Fitting a nanobody to a phage head-tail connector

A glutamate stands partway along one helix of the phage gp6-like head-tail connector protein from Comamonadaceae, a negative charge just past a leucine, a proline and a tyrosine. This protein is our target, and the binder is a nanobody (VHH) of 118 residues. All structures and outcomes here are computed predictions, plausible but unverified by experiment.

The target's sequence is: MTIISIEEARHHLRVEPDYPAEQVLPYLEGAESLAQRYLNRRVFATQAELDVARQSMVASLQTAAEARDDALEAARQVADCVAREMLTKQAHAIYADAVAEQRRVARGMVIEPHVRNGILLILGHLDENRETVARGISVADLPMGAIYFLRPSRVDWGI

The starting nanobody is: QVQLVESGGGLVRPGGSLRLSCAASGSTFGILSMGWYRQAPGKQRELVARISSDGSTDYADSVKGRFTISRDNAKNAVYLQMNSLKPEDTAVYYCNALKISDTLQEYWGQGTQVTVSS

Predicted starting complex, target first:
């Protein structure tokens, strides 16, 4: 679900209030996700949503650990040693991704005006550069204005 | 890399129904949403329906009430149930996925033809 309402996104893009939601939502979802990757934190619209996500962390990590253990057992059954090694590495990588996601939840925040502004600037950038989304856009390519708003809340500089 | 495989297209008469399926494989972690686009000859590709990983859905006005998108998160698959089909629905239907990793990127299937004619 989006953190920022579609109505607010339309207003920022200066489109009509009835502008088709399907022309906005993929880019709004993308902008929110890029901002969260830059912040190295999950962002929630409300404290209640943040609290629920944090309450679910132990269960989510347990599920991921069980999936990893099942994948490791399946890998042990593979006779070819190169394939076995690759499947073992894959099982650990998927688990590491799940742990990283839960760490972003633990560092989570409720949206604030500066984060909202950063997301909206990313949205405007994606809207102007739709073909770049088709080819892929990295966190490193975010517009400097958006970075300026997001940087104070970023969690990867020793905090 | 994500690979998207569509199935379920075909020829139907007006008023008929079809169900499209799309399965995602490969590196599917980080998929934010999946959906269906369509493109008729000589026209621009348009969004038909989209479903986010949390189950939230969006539809083009032209298909609301007739089409239903659904998902199976365990299989990384989405489905488009198309009812009350009209000749205007004739198009190639493409599966799409939006994924975040170090990049935000769209992925496209090869498309499946849907033809609605008498």
């Amino acid at each position: 679900m989006t953190i920022i309402s579609i109505e607010e996104a339309r207003h920022h893009l200066r489109v009509e209030p009835d502008y088709p939601a399907e022309q906005v939502l993929p880019y709004l979802e993308g902008a929110e996700s890029l901002a969260q990757r830059y912040l190295n934190r999950r962002v929630f619209a409300t404290q209640a949503e943040l609290d629920v996500a944090r309450q679910s962390m132990v269960a989510s990590l347990q599920t991921a650990a069980e999936a990893r253990d099942d994948a490791l057992e399946a890998a042990r059954q593979v006779a070819d040693c190169v394939a076995r090694e690759m499947l073992t590495k894959q099982a650990h990588a998927i688990y590491a991704d799940a742990v990283a996601e839960q760490r972003r939840v633990a560092r989570g925040m409720v949206i604030e005006p500066h984060v909202r502004n950063g997301i909206l600037l990313i949205l405007g950038h994606l809207d102007e550069n739709r073909e770049t989304v088709a080819r892929g856009i990295s966190v490193a390519d975010l517009p400097m204005g958006a970075i300026y708003f997001l940087r104070p809340s970023r969690v990867d500089w020793g905090i | 890399q994500v690979q998207l495989v569509e199935s379920g297209g075909g020829l139907v008469r007006p008023g008929g129904s079809l169900r499209l399926s799309c399965a995602a494989s490969g590196s599917t972690f980080g998929i934010l949403s999946m959906g269906w686009y369509r493109q008729a000859p000589g026209k621009q590709r348009e969004l038909v329906a989209r479903i986010s990983s949390d189950g939230s859905t969006d539809y083009a006005d032209s298909v609301k009430g007739r089409f239903t998108i659904s998902r199976d998160n365990a299989k990384n698959a989405v489905y488009l149930q198309m009812n009350s089909l009209k000749p205007e629905d004739t198009a190639v239907y493409y599966c799409n996925a939006l994924k975040i990793s170090d990049t935000l990127q769209e992925y496209w299937g090869q498309g499946t033809q849907v033809t609605v004619s008498s």

Numbering runs sequentially along each chain and follows no antibody scheme. Residues belong to the binder unless marked as the target's, and CDR1, CDR2 and CDR3 are the nanobody's three variable loops. Each variant is made from, and compared with, the best design so far, called the working design. The starting nanobody cannot be placed on the target with any confidence.

Is L32I/D102N likely to be harmful to binding? Yes, it is predicted to do harm. Both mutations are conservative: one moves the branch point of a hydrophobic side chain in CDR1, and the other turns a CDR3 acid into a neutral amide. Neither design has a dependable placement, so contacts cannot explain the decline, and the two mutations cannot be judged separately.

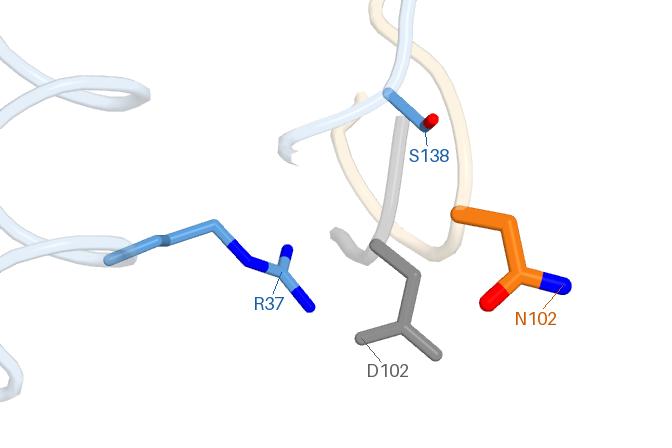
D102N is shown near target Arg37 and Ser138, with the old side chain in gray, the new one in orange and the target's residues in blue. Only one of the repeated predictions is pictured each time, with dashes for its possible hydrogen bonds; only those that persist from model to model count as bonds in the text.

Does F29R hurt binding? No, predicted binding is essentially unchanged. Trading an aromatic ring in CDR1 for a flexible, positive side chain is a large chemical change, but the nanobody's position is uncertain both before and after. The working design keeps Phe29.

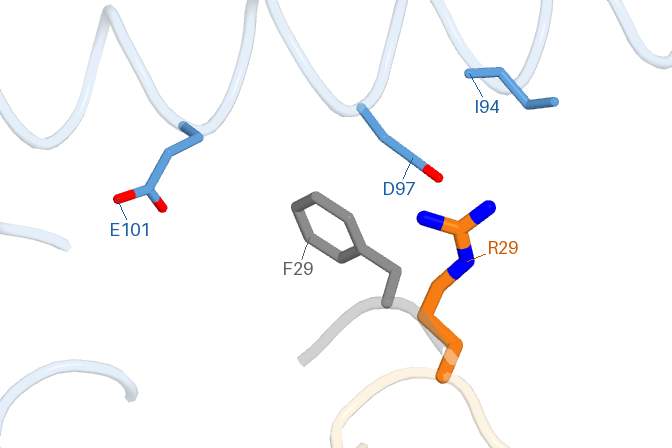
F29R is shown with target Ile94, Asp97 and Glu101.

Is L32F/L104V harmful or helpful? Harmful, according to the prediction. A CDR1 leucine grows into an aromatic ring while a CDR3 leucine shrinks to valine. Both remain hydrophobic, so size or shape may matter at one of these positions, but there are no reliable contacts to say which. Both leucines stay.

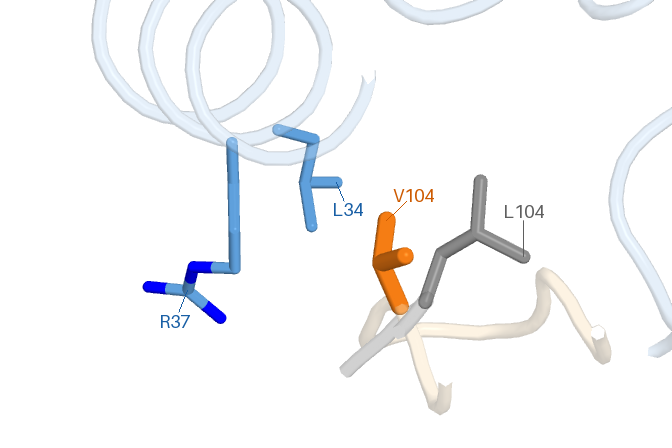
L104V is shown with target Leu34 and Arg37, with the old binder laid onto the new pose.

If the working design acquires D102A, which way does binding move? Downward, the model predicts. Alanine removes the carboxylate from this CDR3 position and leaves only a methyl group. Because the mutation comes alone, we can infer that aspartate offers something here, though without a settled complex we cannot say what.

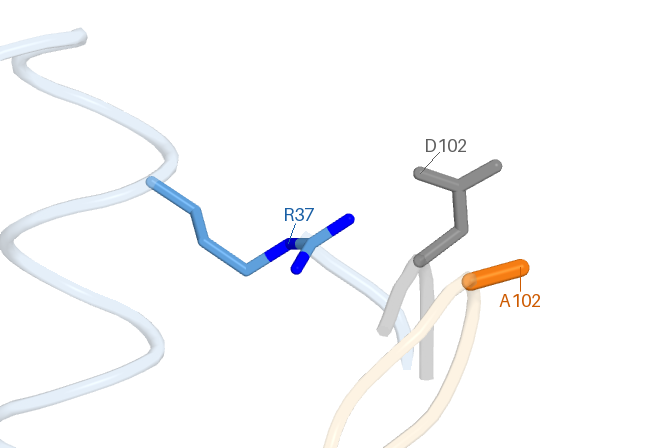
D102A is shown with target Arg37.

Where does R50D belong: stronger binder, weaker binder or no change? It is a predicted weaker binder. A long, positive side chain in CDR2 becomes a short, negative one. Such a reversal would be costly opposite an acidic surface, but that is only a guess while neither design is securely placed. Arg50 is retained.

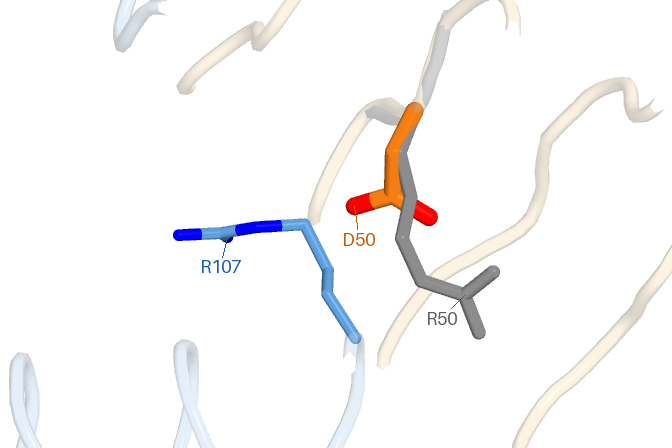
R50D is shown with target Arg107, with the old binder laid onto the new pose.

Suppose S101Q were present. Would the nanobody become a poorer binder? Yes, a poorer one is expected. Glutamine keeps this CDR3 position polar but is longer and more flexible than serine. The modelled complex is too uncertain to supply a reason, and the starting sequence remains the working design.

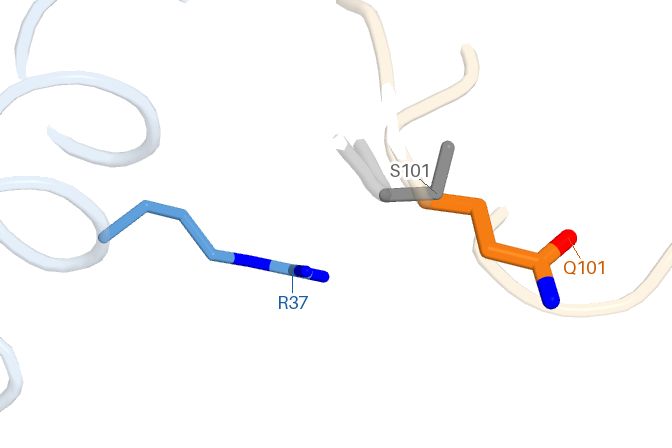
S101Q is shown with target Arg37.

Is E106M likely to be harmful to binding? No, it is predicted to be highly beneficial. With glutamate at this CDR3 position the nanobody has no convincing placement, and with methionine it settles onto the target. Met106 rests against Val133 in a target loop, and the backbones of the two residues share a hydrogen bond.

Glutamate has the same backbone groups, so the likely difference is whether the side chain tolerates its surroundings. Pressing a carboxylate against valine costs it water and offers no compensating charge, whereas flexible, nonpolar methionine can mould itself to that surface. E106M joins the working design.

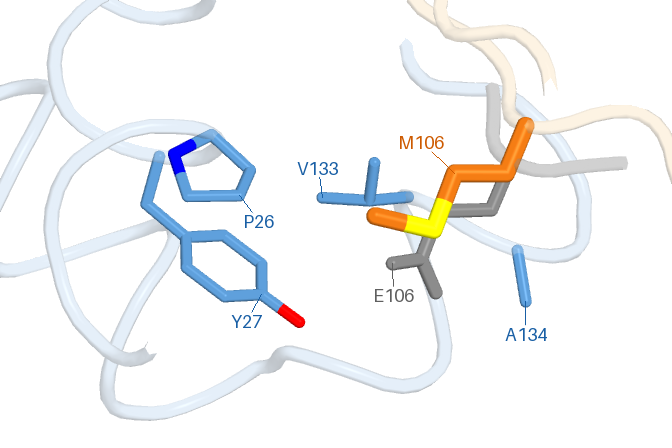
E106M is shown with target Pro26, Tyr27, Val133 and Ala134.

Does L32N hurt binding? Yes, it hurts predicted binding badly. In the working design, Leu32 of CDR1 lies against Ser33 on a target helix. With asparagine there, the nanobody no longer finds a dependable position. Asparagine is close to leucine in size but much more polar, so leucine's nonpolar shape may support this contact or the fold of CDR1 itself. The earlier isoleucine and phenylalanine variants also fare worse, though each carries a second mutation.

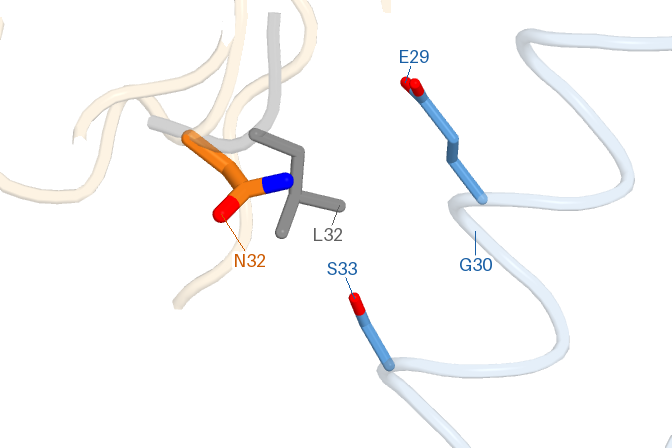
L32N is shown with target Glu29, Gly30 and Ser33.

Is D54V harmful or helpful? Very harmful, as modelled. Asp54 in CDR2 makes a hydrogen bond to the backbone of target Met1, at the very start of that chain. Valine's side chain cannot form hydrogen bonds, and the variant loses its clear placement. The end of the target chain seems to suit a small polar partner, and Asp54 stays.

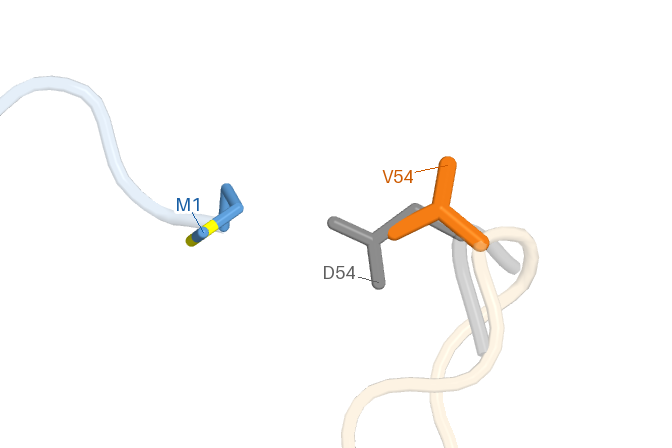
D54V is shown with target Met1, with the variant laid onto the earlier design's pose.

If the working design takes on L104E, in which direction does binding go? Sharply downward, by prediction. Leu104 in CDR3 nestles between the target's helix, at Gly30 and Leu34, and its loop, at Val133 and Ile137. It also forms a main-chain hydrogen bond with target Ile137. With glutamate, the whole arrangement becomes uncertain. The probable cause is the lesson of position 106 in reverse: a charge is forced among nonpolar groups that cannot replace its water. The leucine is kept.

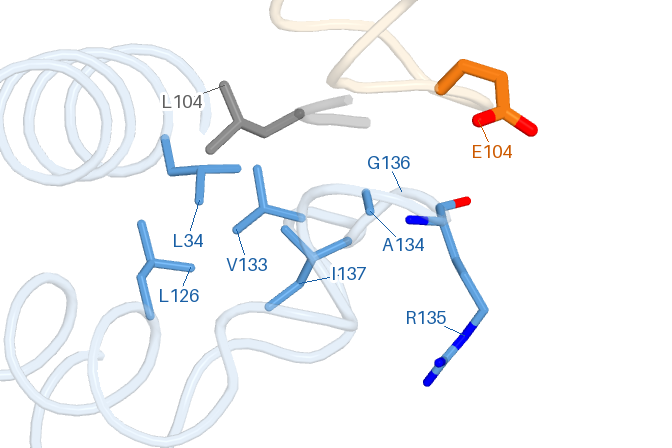
L104E is shown with target Leu34, Leu126 and Val133 through Ile137, with the variant laid onto the earlier design's pose.

Which bin fits Q105R: stronger binder, weaker binder or no change? Stronger binder, as computed. Gln105 in CDR3 lies along target Arg135 and Gly136, and Arg105 touches the same residues. Elsewhere, the binder's Arg50 gains a contact with target Leu25.

An arginine beside another may look unpromising, but long side chains can touch while holding their charged tips apart. The unchanged local contacts do not explain the gain, which may reflect a small shift in how the nanobody sits. Q105R is carried forward with E106M.

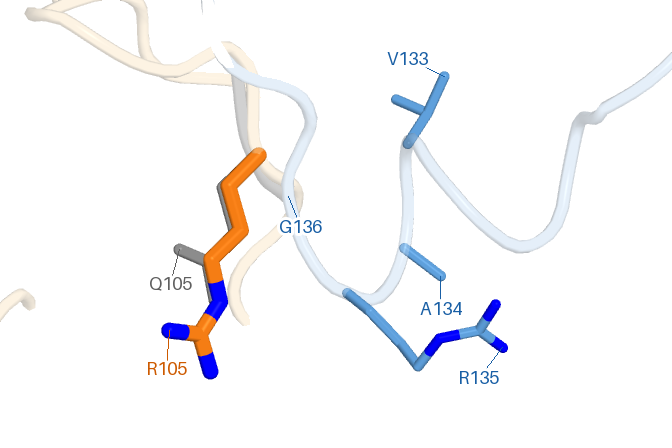
Q105R is shown with target Val133, Ala134, Arg135 and Gly136.

Suppose D58Y/T103I were added. Would this make a poorer binder? No, the prediction is for a better one. In CDR2, Asp58 touches target Leu25, while Tyr58 reaches both that leucine and target Ile6. In CDR3, Thr103 lies against target Ile137 and Ser138, and Ile103 keeps those neighbours and adds target Gly136. The binder's Leu98 also comes into contact with target Glu29, and its Met106 with target Pro26.

Each mutation offers more nonpolar surface to a hydrophobic part of the target. That plausibly accounts for the gain, although neither can be credited separately. Both enter the working design.

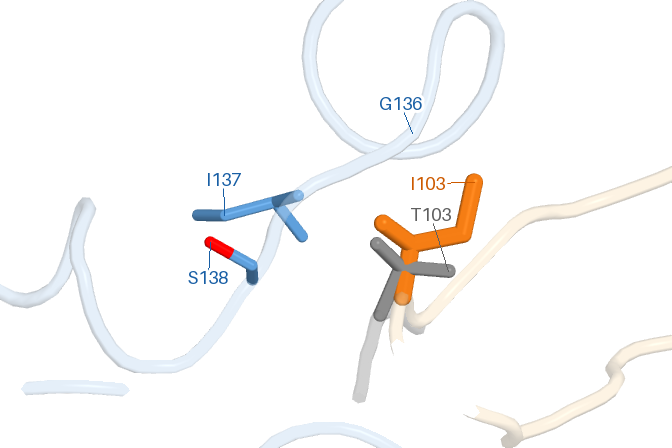
T103I is shown with target Gly136, Ile137 and Ser138.

Is I100W/L104F likely to harm binding? Yes, the predicted harm is large. In the working design, Ile100 leans on target Ser33 and Arg37, while Leu104 fits against target Gly30, Leu34 and Ile137 and keeps its backbone hydrogen bond. With aromatic rings at both CDR3 positions, the model can no longer place the nanobody reliably. Crowding against the helix is a reasonable inference, since the new side chains are still hydrophobic but are bulkier and less adaptable. Either could be responsible, and neither is adopted.

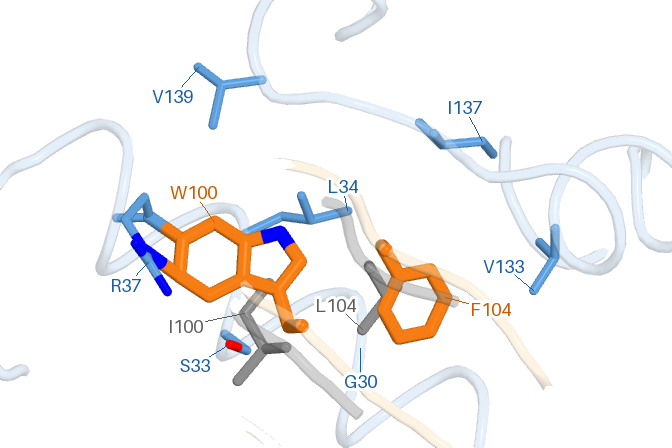
I100W/L104F is shown with target Gly30, Ser33, Leu34, Arg37, Val133, Ile137 and Val139.

Does F29R/D54Y hurt binding? Yes, computed binding falls steeply. Phe29 in CDR1 touches target Asp97, and Arg29 keeps that contact and adds a salt bridge. In CDR2, Tyr54 gives up aspartate's hydrogen bond to the backbone of target Met1, instead resting against that residue and hydrogen bonding to target Glu101. Meanwhile, the binder's Met106 loses its packing against target Val133.

The new polar contacts look attractive, but they apparently do not repay what is lost. Suspicion leans toward position 54, because D54V alone is very damaging and F29R alone is neutral. However, that neutral result comes from a design with no settled placement, so it does not clear Arg29. The pair is set aside.

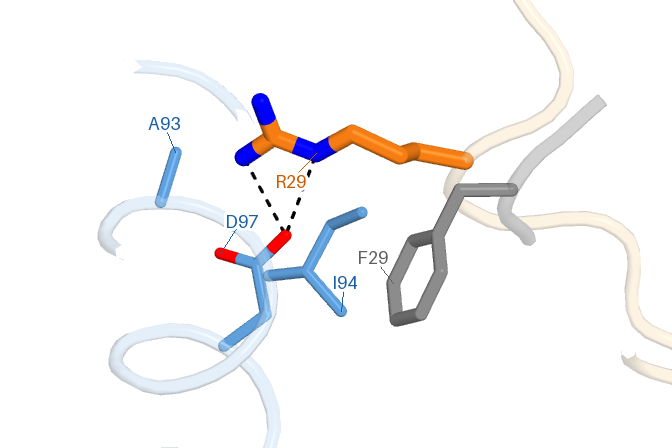
F29R is shown with target Ala93, Ile94 and Asp97.

Is S56N/R105L harmful or helpful? Harmful, the prediction suggests. Ser56 in CDR2 hydrogen bonds to the backbone of target Met1, whereas Asn56 merely touches that residue. In the current working design, Arg105 of CDR3 donates a hydrogen bond to the backbone of target Ala134, besides lying along target Arg135 and Gly136. Leu105 contacts the same stretch without the bond, and Met106 slips away from target Tyr27. Each mutation thus exchanges a hydrogen bond for simple contact, and either exchange could explain the decline. The working design is unchanged.

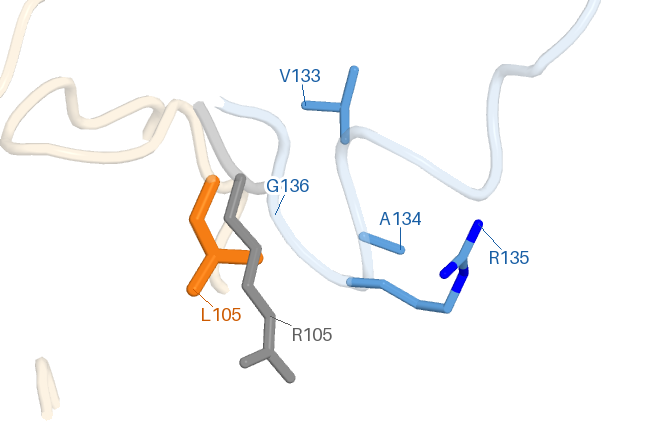
R105L is shown with target Val133, Ala134, Arg135 and Gly136.

The best design overall is therefore D58Y/T103I/Q105R/E106M. It is predicted to bind far better than the starting nanobody, although confidence in its modelled interface is only moderate.

Its sequence is: QVQLVESGGGLVRPGGSLRLSCAASGSTFGILSMGWYRQAPGKQRELVARISSDGSTYYADSVKGRFTISRDNAKNAVYLQMNSLKPEDTAVYYCNALKISDILRMYWGQGTQVTVSS

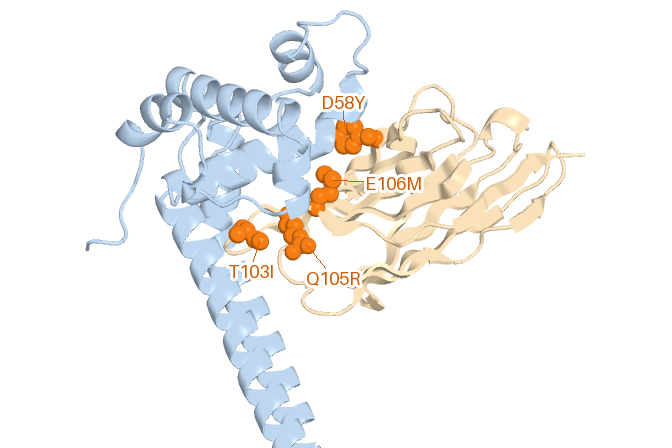
The whole final complex is shown with the target in pale blue, the binder in pale orange and the side chains that differ from the start as orange spheres.

What, then, does this target want from a binder? Above all, the predictions favor a largely nonpolar CDR3 that spans the target's helix and its loop from Val133 to Ser138. Methionine at 106 and leucine at 104 touch both elements while their backbones hydrogen bond to the loop. Isoleucines at 100 and 103 extend the contact, and arginine does better than glutamine at 105.

In CDR2, the predictions favor small hydrogen-bonding side chains, Asp54 and Ser56, beside the backbone of target Met1. Tyr58 covers target Ile6 and Leu25, though its benefit is seen only together with Ile103. Target Glu29, the glutamate we began with, forms a salt bridge with the binder's Arg50 and hydrogen bonds with the binder's Ser33 and Ser52, which argues for a positive charge and hydroxyl groups around it. In CDR1, leucine remains the preferred residue at 32, even though it is not among the final contacts.

The predictions advise against acids at 50, 104 or 106, asparagine at 32, valine at 54, and aromatic rings at 100 and 104 together. They also favor preserving the hydrogen bonds to the target's backbone, even when a variant offers a new salt bridge elsewhere.